# Side-chain changes in a minibinder for a HigA2-like protein

The target was a HigA2-like helix-turn-helix domain-containing protein from Xanthomonadaceae.

Target sequence: MKTQNIYALFSSDPAEFNKQALKGKLGITLIQLIRANGWNQSAASEHLKVAQPRVSDLMRGKLDRFSIDALMELMFRAGYMFDYEFGFPDGEHAPPRLEMKLKKAML

Starting binder sequence: MSFFDEVYIEVLKLIEEFRKKYPKEERAYQKLLKLAEMAKNDDELKFHLYYILNSPKMLEYFIEIVKKQ

Predicted starting complex, target first:
Amino acid sequence: MKTQNIYALFSSDPAEFNKQALKGKLGITLIQLIRANGWNQSAASEHLKVAQPRVSDLMRGKLDRFSIDALMELMFRAGYMFDYEFGFPDGEHAPPRLEMKLKKAML
Amino acid sequence: MSFFDEVYIEVLKLIEEFRKKYPKEERAYQKLLKLAEMAKNDDELKFHLYYILNSPKMLEYFIEIVKKQ
Repeated sequence: MKTQNIYALFSSDPAEFNKQALKGKLGITLIQLIRANGWNQSAASEHLKVAQPRVSDLMRGKLDRFSIDALMELMFRAGYMFDYEFGFPDGEHAPPRLEMKLKKAML
Repeated sequence: MSFFDEVYIEVLKLIEEFRKKYPKEERAYQKLLKLAEMAKNDDELKFHLYYILNSPKMLEYFIEIVKKQ
């Protein structure tokens, strides 16, 4: 079940399912960014501009203490940004395409 | 020991704590054991279990959904 989405357990509530799946993905991504930078919790606290208990909450998976906005802001404070791509279908009968890719903000 | 190895050890501890704290939730406990077995080779699943087990709202949700099965 390597790519299996555990949040499928919430399939009776599609909005909640998608929200929790997104939070989980953002949480693990942010932890991997912290690891990629070689930061311990003290260094992460400095770079992310949050108290060390906040970093500890993140590293311990306590994501109910974070909003999606908060997780995204921490990714931006870590020096990352989204590179966006838009596509607009002809005739406006289908939704536009939006793709977002995480990348380092400063080379 | 990697971060995900440490997470997995904590997940196993939290599942046993769950059994003690919620002794009547047998279906949820068995589901957690099955998910933990699947997570042995899935670092992402290890972290998602960690999130569920450490988040009271998520844990309540998990218990309720499993009861509907």

All structures and shifts in binding described here were computed by a model, not measured.

## Tyrosine in place of Phe3

In the binder's first helix, Phe3 rested against target Ile31 and Arg35. Tyrosine here was predicted to strengthen binding, and this candidate became the reference, the design on which further changes were built and judged. Tyr3 still touched Ile31 and now met target Met59, hydrogen-bonding to its backbone. The added hydroxyl probably supplied a polar anchor while the ring preserved packing.

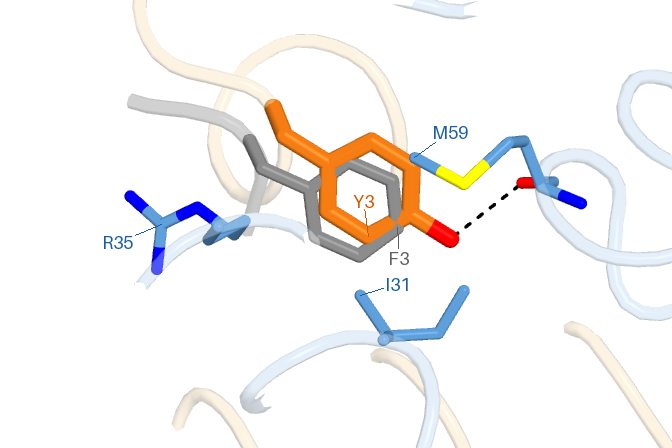
Binder Phe3 (old side chain, gray) and tyrosine (new, orange) beside target Ile31, Arg35 and Met59 (blue). In every panel, a dashed line is a polar contact in that particular model; some don't hold up in repeat predictions, and the text doesn't count them.

## Tyrosine in place of Asn54

Binder Asn54, in helix 3, hydrogen-bonded to the backbone of target Arg60. Tyrosine brought a large predicted loss and was dropped. The binder could no longer be placed reliably, so one can only infer that a bulky ring cannot replace a short amide so near the target's backbone.

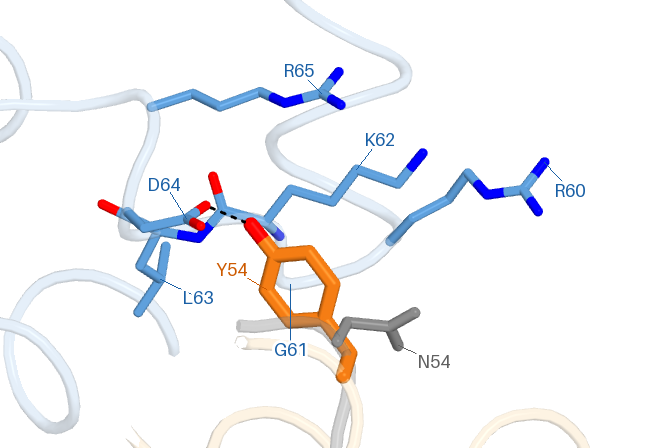
Tyrosine in place of binder Asn54, with target Arg60 through Arg65.

## Asparagine in place of His48, glutamate in place of Pro56

Binder His48, in helix 3, touched target Ile6, Tyr7 and Gly24 and hydrogen-bonded to Tyr7, while Pro56, in helix 4, grazed target Asp64. Predicted binding held steady, so the reference stood. Asn48 lost Gly24 but kept Ile6 and the bond to Tyr7, which may have sufficed. Glu56 found no lasting partner.

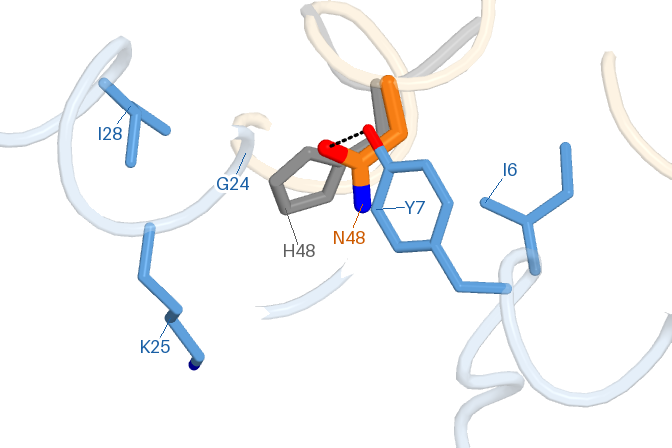
Asparagine in place of binder His48, with target Ile6, Tyr7 and Gly24.

## Leucine in place of Phe4

Phe4, in binder helix 1, lay across target Ile28, Gln32 and Arg35. The leucine candidate underperformed in silico and was set aside. Leu4 reached only Ile28, and binder Tyr51 and Met58 lost their packing against target Tyr7. The cost may therefore have come from a wider shift in fit.

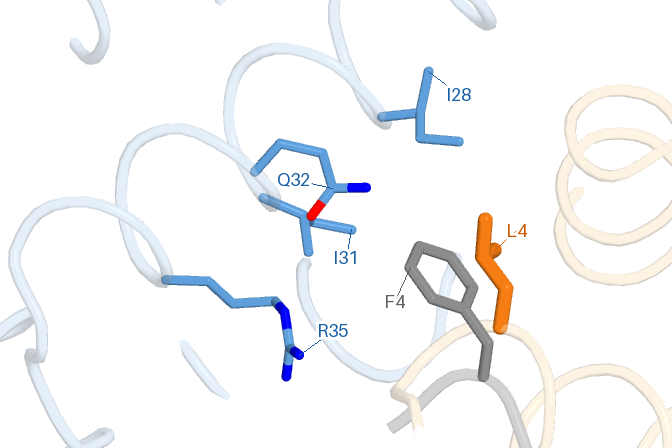
Leucine in place of binder Phe4, with target Ile28, Gln32 and Arg35.

## Threonine in place of Phe47

From binder helix 3, Phe47 nestled among target Gly27, Ile28, Ile31, Gly61 and Leu63. Threonine was predicted to destabilize the complex severely and was not kept. No dependable binding arrangement emerged. Glycines leave room for a ring, and small, polar threonine probably left this hydrophobic hollow unfilled.

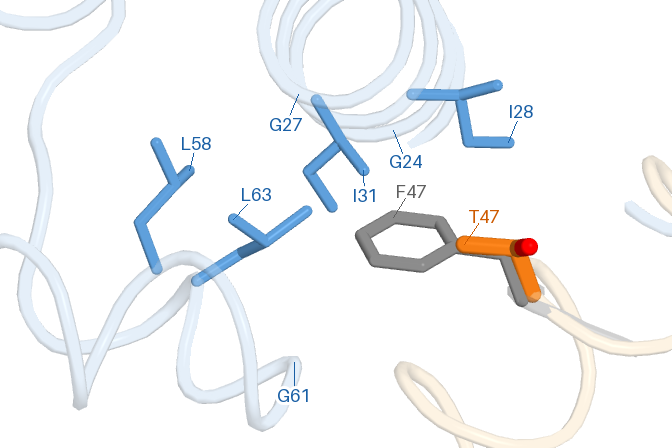
Threonine in place of binder Phe47, with target Gly27, Ile28, Ile31, Gly61 and Leu63.

## Threonine in place of Lys68

Lys68, in binder helix 4, had no persistent contact with the target. Threonine made no appreciable difference in silico, and the reference stayed. It too remained unengaged, as might be expected outside the interface.

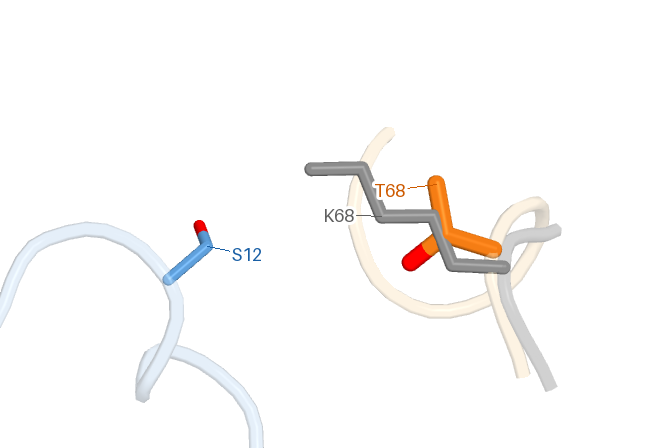
Threonine in place of binder Lys68, with target Ser12.

## Histidine in place of Lys31, asparagine in place of Met38

In binder helix 2, Lys31 had no regular partner and Met38 touched target Gln4. The pair of changes left predicted binding about level and was not adopted. His31 brushed target Met1, and Asn38 hydrogen-bonded to target Thr3. Contacts with a possibly mobile chain end may be worth little.

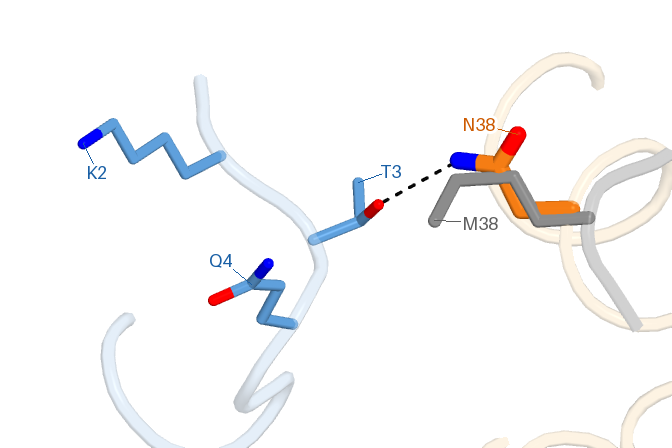
Asparagine in place of binder Met38, with target Lys2, Thr3 and Gln4.

## Leucine in place of Lys34

Binder Lys34, also in helix 2, did not consistently reach the target. This candidate matched the reference in silico without replacing it. Leucine formed no stable contact either, so its hydrophobic surface presumably went unused.

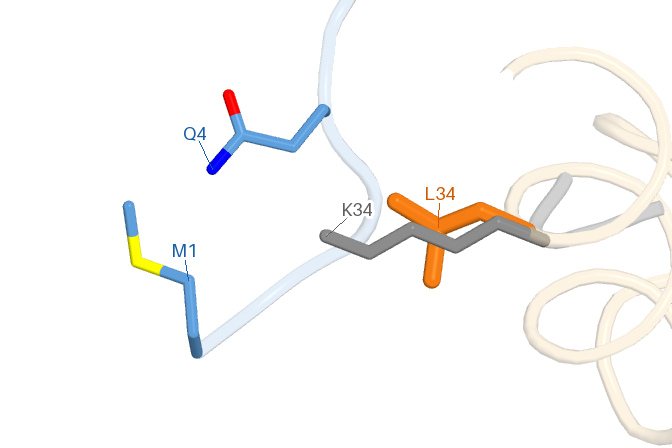
Leucine in place of binder Lys34, with target Met1 and Gln4.

## Histidine in place of Lys31, tyrosine in place of Gln69

Binder Lys31 lacked a steady partner, and Gln69, at the binder's tail, skimmed target Leu9. There was neither a predicted gain nor a loss, and both changes were left behind. His31 stayed free, and Tyr69 only skimmed Leu9 in turn.

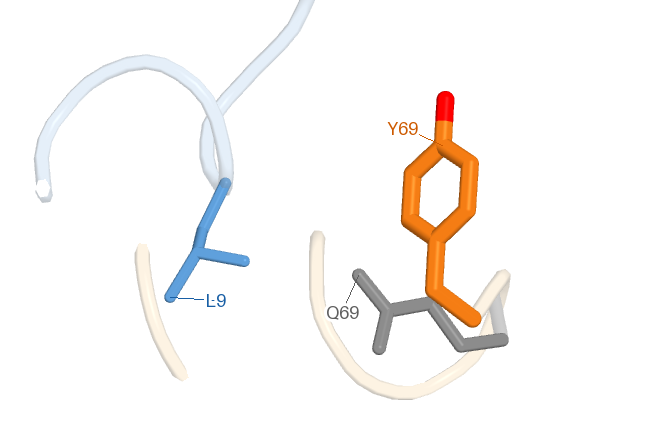
Tyrosine in place of binder Gln69, with target Leu9.

## Tryptophan in place of Tyr3

Binder Tyr3 touched target Ile31 and Met59 and hydrogen-bonded to the latter's backbone. With tryptophan the modelled interface deteriorated, so tyrosine remained. Trp3 covered target Ile31, Arg35 and Met59 but lacked the bond. Phenylalanine had lacked it too, suggesting that the hydroxyl mattered more than ring size.

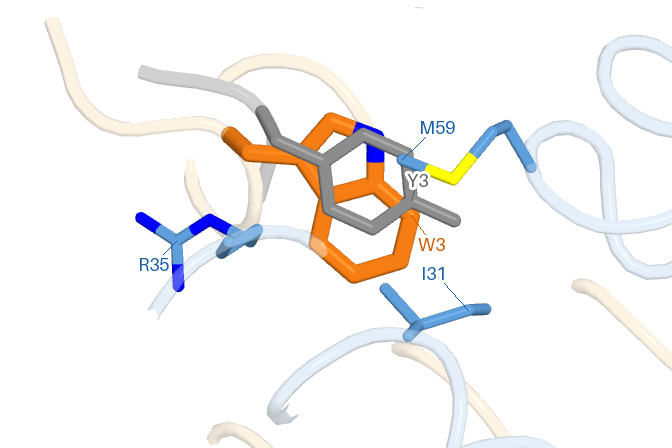
Tryptophan in place of binder Tyr3, with target Ile31, Arg35 and Met59.

## Leucine in place of Tyr50

Tyr50, in binder helix 3, leaned on target Arg60. Leucine produced a large predicted gain and was carried into the reference. Leu50 contacted both Arg60 and Gly61 of the target, while binder Ile52 reached target Tyr7 and binder Ser55 hydrogen-bonded to target Asp64. The more compact side chain may have let the helix settle better against the target.

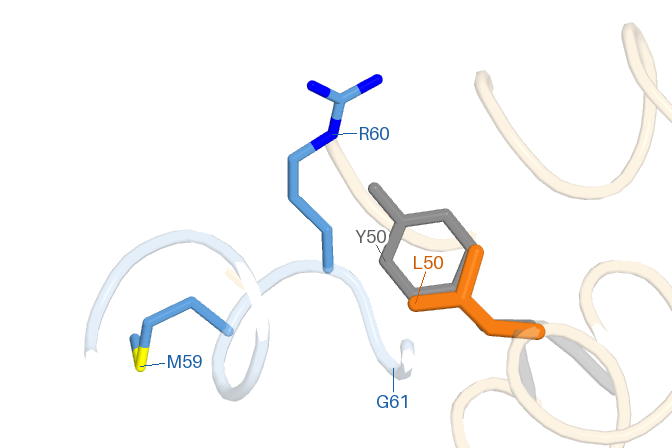
Leucine in place of binder Tyr50, with target Met59, Arg60 and Gly61.

## Phenylalanine in place of Leu35, leucine in place of Ile65

Binder Leu35, in helix 2, touched target Ile6, and Ile65, in helix 4, touched target Leu9 and Phe10. Together the changes were predicted to weaken binding and were discarded. Phe35 kept Ile6, whereas Leu65 held only Leu9. Crowding by the new ring or an awkward fit of the leucine could have been responsible, but their effects could not be separated.

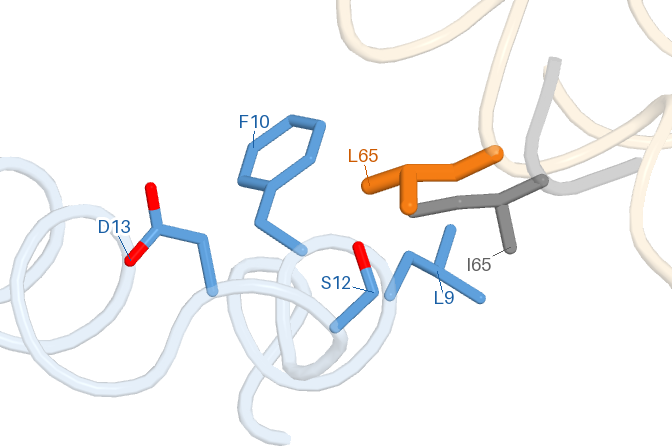
Leucine in place of binder Ile65, with target Leu9 and Phe10.

## Histidine in place of Tyr51, methionine in place of Ile65

Binder Tyr51, in helix 3, met target Tyr7, Gly24 and Leu63 and hydrogen-bonded to target Gln20. Binder Ile65 lay against target Leu9 and Phe10. This candidate outperformed the reference in silico and replaced it.

His51 hydrogen-bonded to both Tyr7 and Gln20, while Met65 had no lasting contact. Binder Leu32 and Leu35 also came against target Phe10. Histidine's two ring nitrogens plausibly suited the polar partners, although neither change was tested alone.

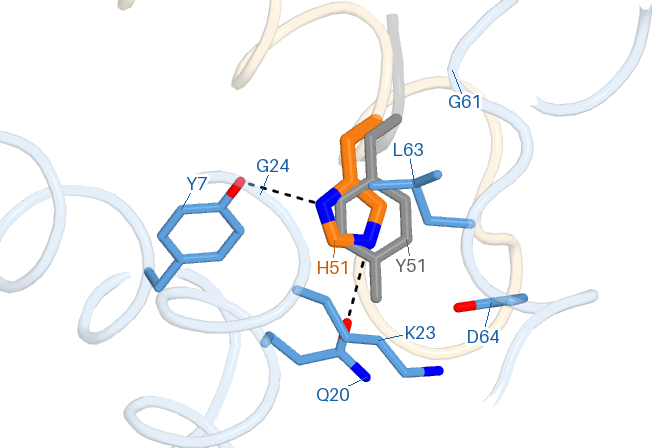
Histidine in place of binder Tyr51, with target Tyr7, Gln20 and Leu63.

## Asparagine in place of Tyr61

Tyr61, in binder helix 4, spanned target Phe10, Ser11 and Ser12, hydrogen-bonding to Ser12's side chain and backbone. The modelled interface improved with asparagine, giving a new reference. Asn61 bonded to the backbone of Phe10, and binder Met65 now reached Phe10 and Ser12. Removing the ring may have made room for the methionine.

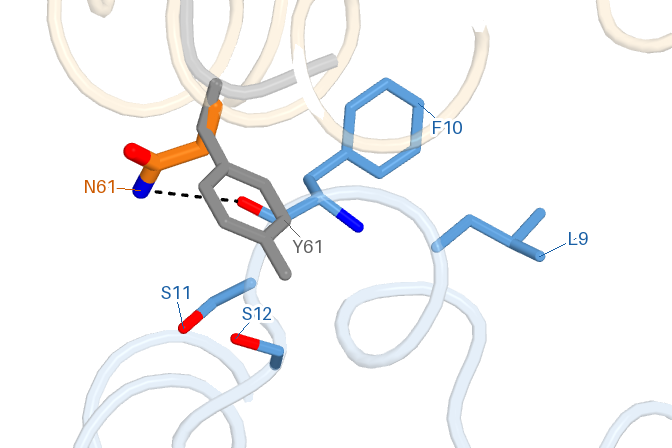
Asparagine in place of binder Tyr61, with target Leu9 through Ser12.

## Serine in place of Phe4

Binder Phe4 again lay across target Ile28, Gln32 and Arg35. Serine left predicted binding essentially unchanged and was not taken forward. Ser4 made no sustained contact, while binder Phe47 gained target Gly24. The contacts do not explain why serine was tolerated when leucine was not, though the reference had changed in between.

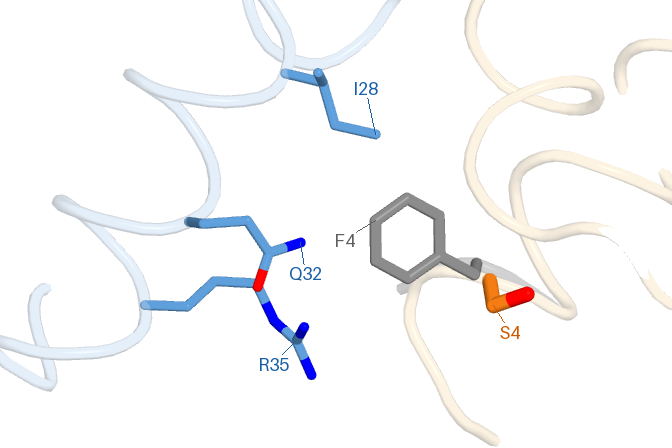
Serine in place of binder Phe4, with target Ile28, Gln32 and Arg35.

## Glycine in place of Phe62

Phe62, in binder helix 4, pressed against target Phe10. Glycine was about neutral in silico, and the reference was retained. Gly62 only brushed target Leu9 and Phe10. Other binder side chains around Phe10 perhaps made the ring dispensable.

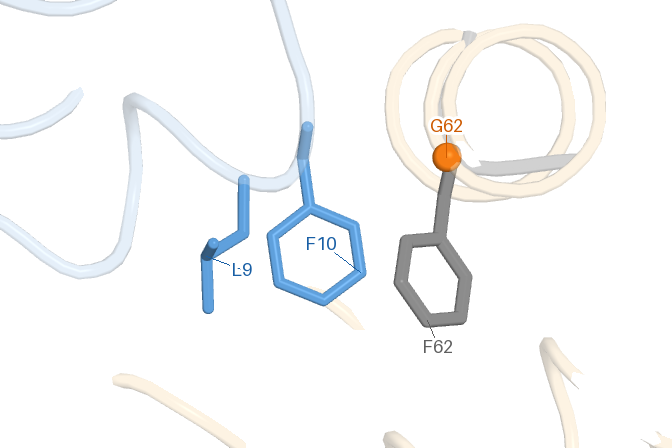
Glycine in place of binder Phe62, with target Leu9 and Phe10.

## The resulting design

The best design carried Tyr3, Leu50, His51, Asn61 and Met65. Its interface was modelled with confidence and represented a large predicted gain over the start.

Final binder sequence: MSYFDEVYIEVLKLIEEFRKKYPKEERAYQKLLKLAEMAKNDDELKFHLLHILNSPKMLENFIEMVKKQ

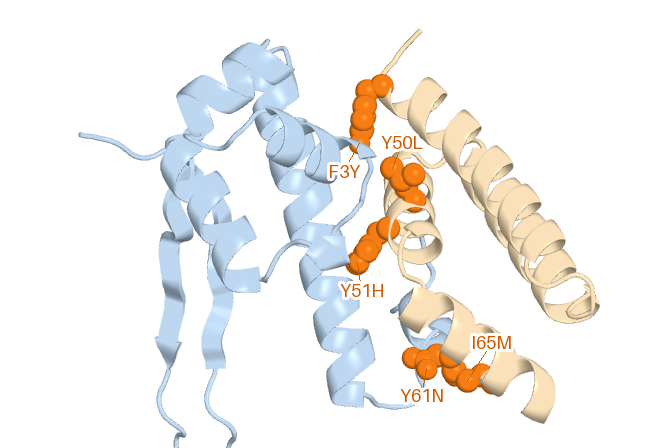
The final complex, with the target pale blue, the binder pale orange and side chains that differ from the start as orange spheres.

## What this target wants from a binder

The predictions favor an interface centred on binder helix 3. Position 47 suits a large hydrophobic ring, filling the hollow by target Ile28, Ile31 and Leu63. Position 50 prefers leucine to tyrosine beside target Arg60 and Gly61. Hydrogen-bonding side chains fit at 48 and 51, near target Tyr7 and Gln20, although His51 was favored only in company with Met65.

They also favor side chains able to bond to the target's backbone: binder Tyr3 to Met59, Asn54 to Arg60 and Asn61 to Phe10. Hydrophobic binder residues, including Leu32, Leu35, Ile52, Met58 and Met65, surround target Phe10.

The predictions argue most strongly against threonine at 47 and tyrosine at 54, and also against tryptophan at 3, leucine at 4, and Phe35 combined with Leu65. Changes at peripheral binder positions such as 31, 34, 68 and 69 offered little, and even the contacting rings at 4 and 62 could each be removed from the best design at little predicted cost.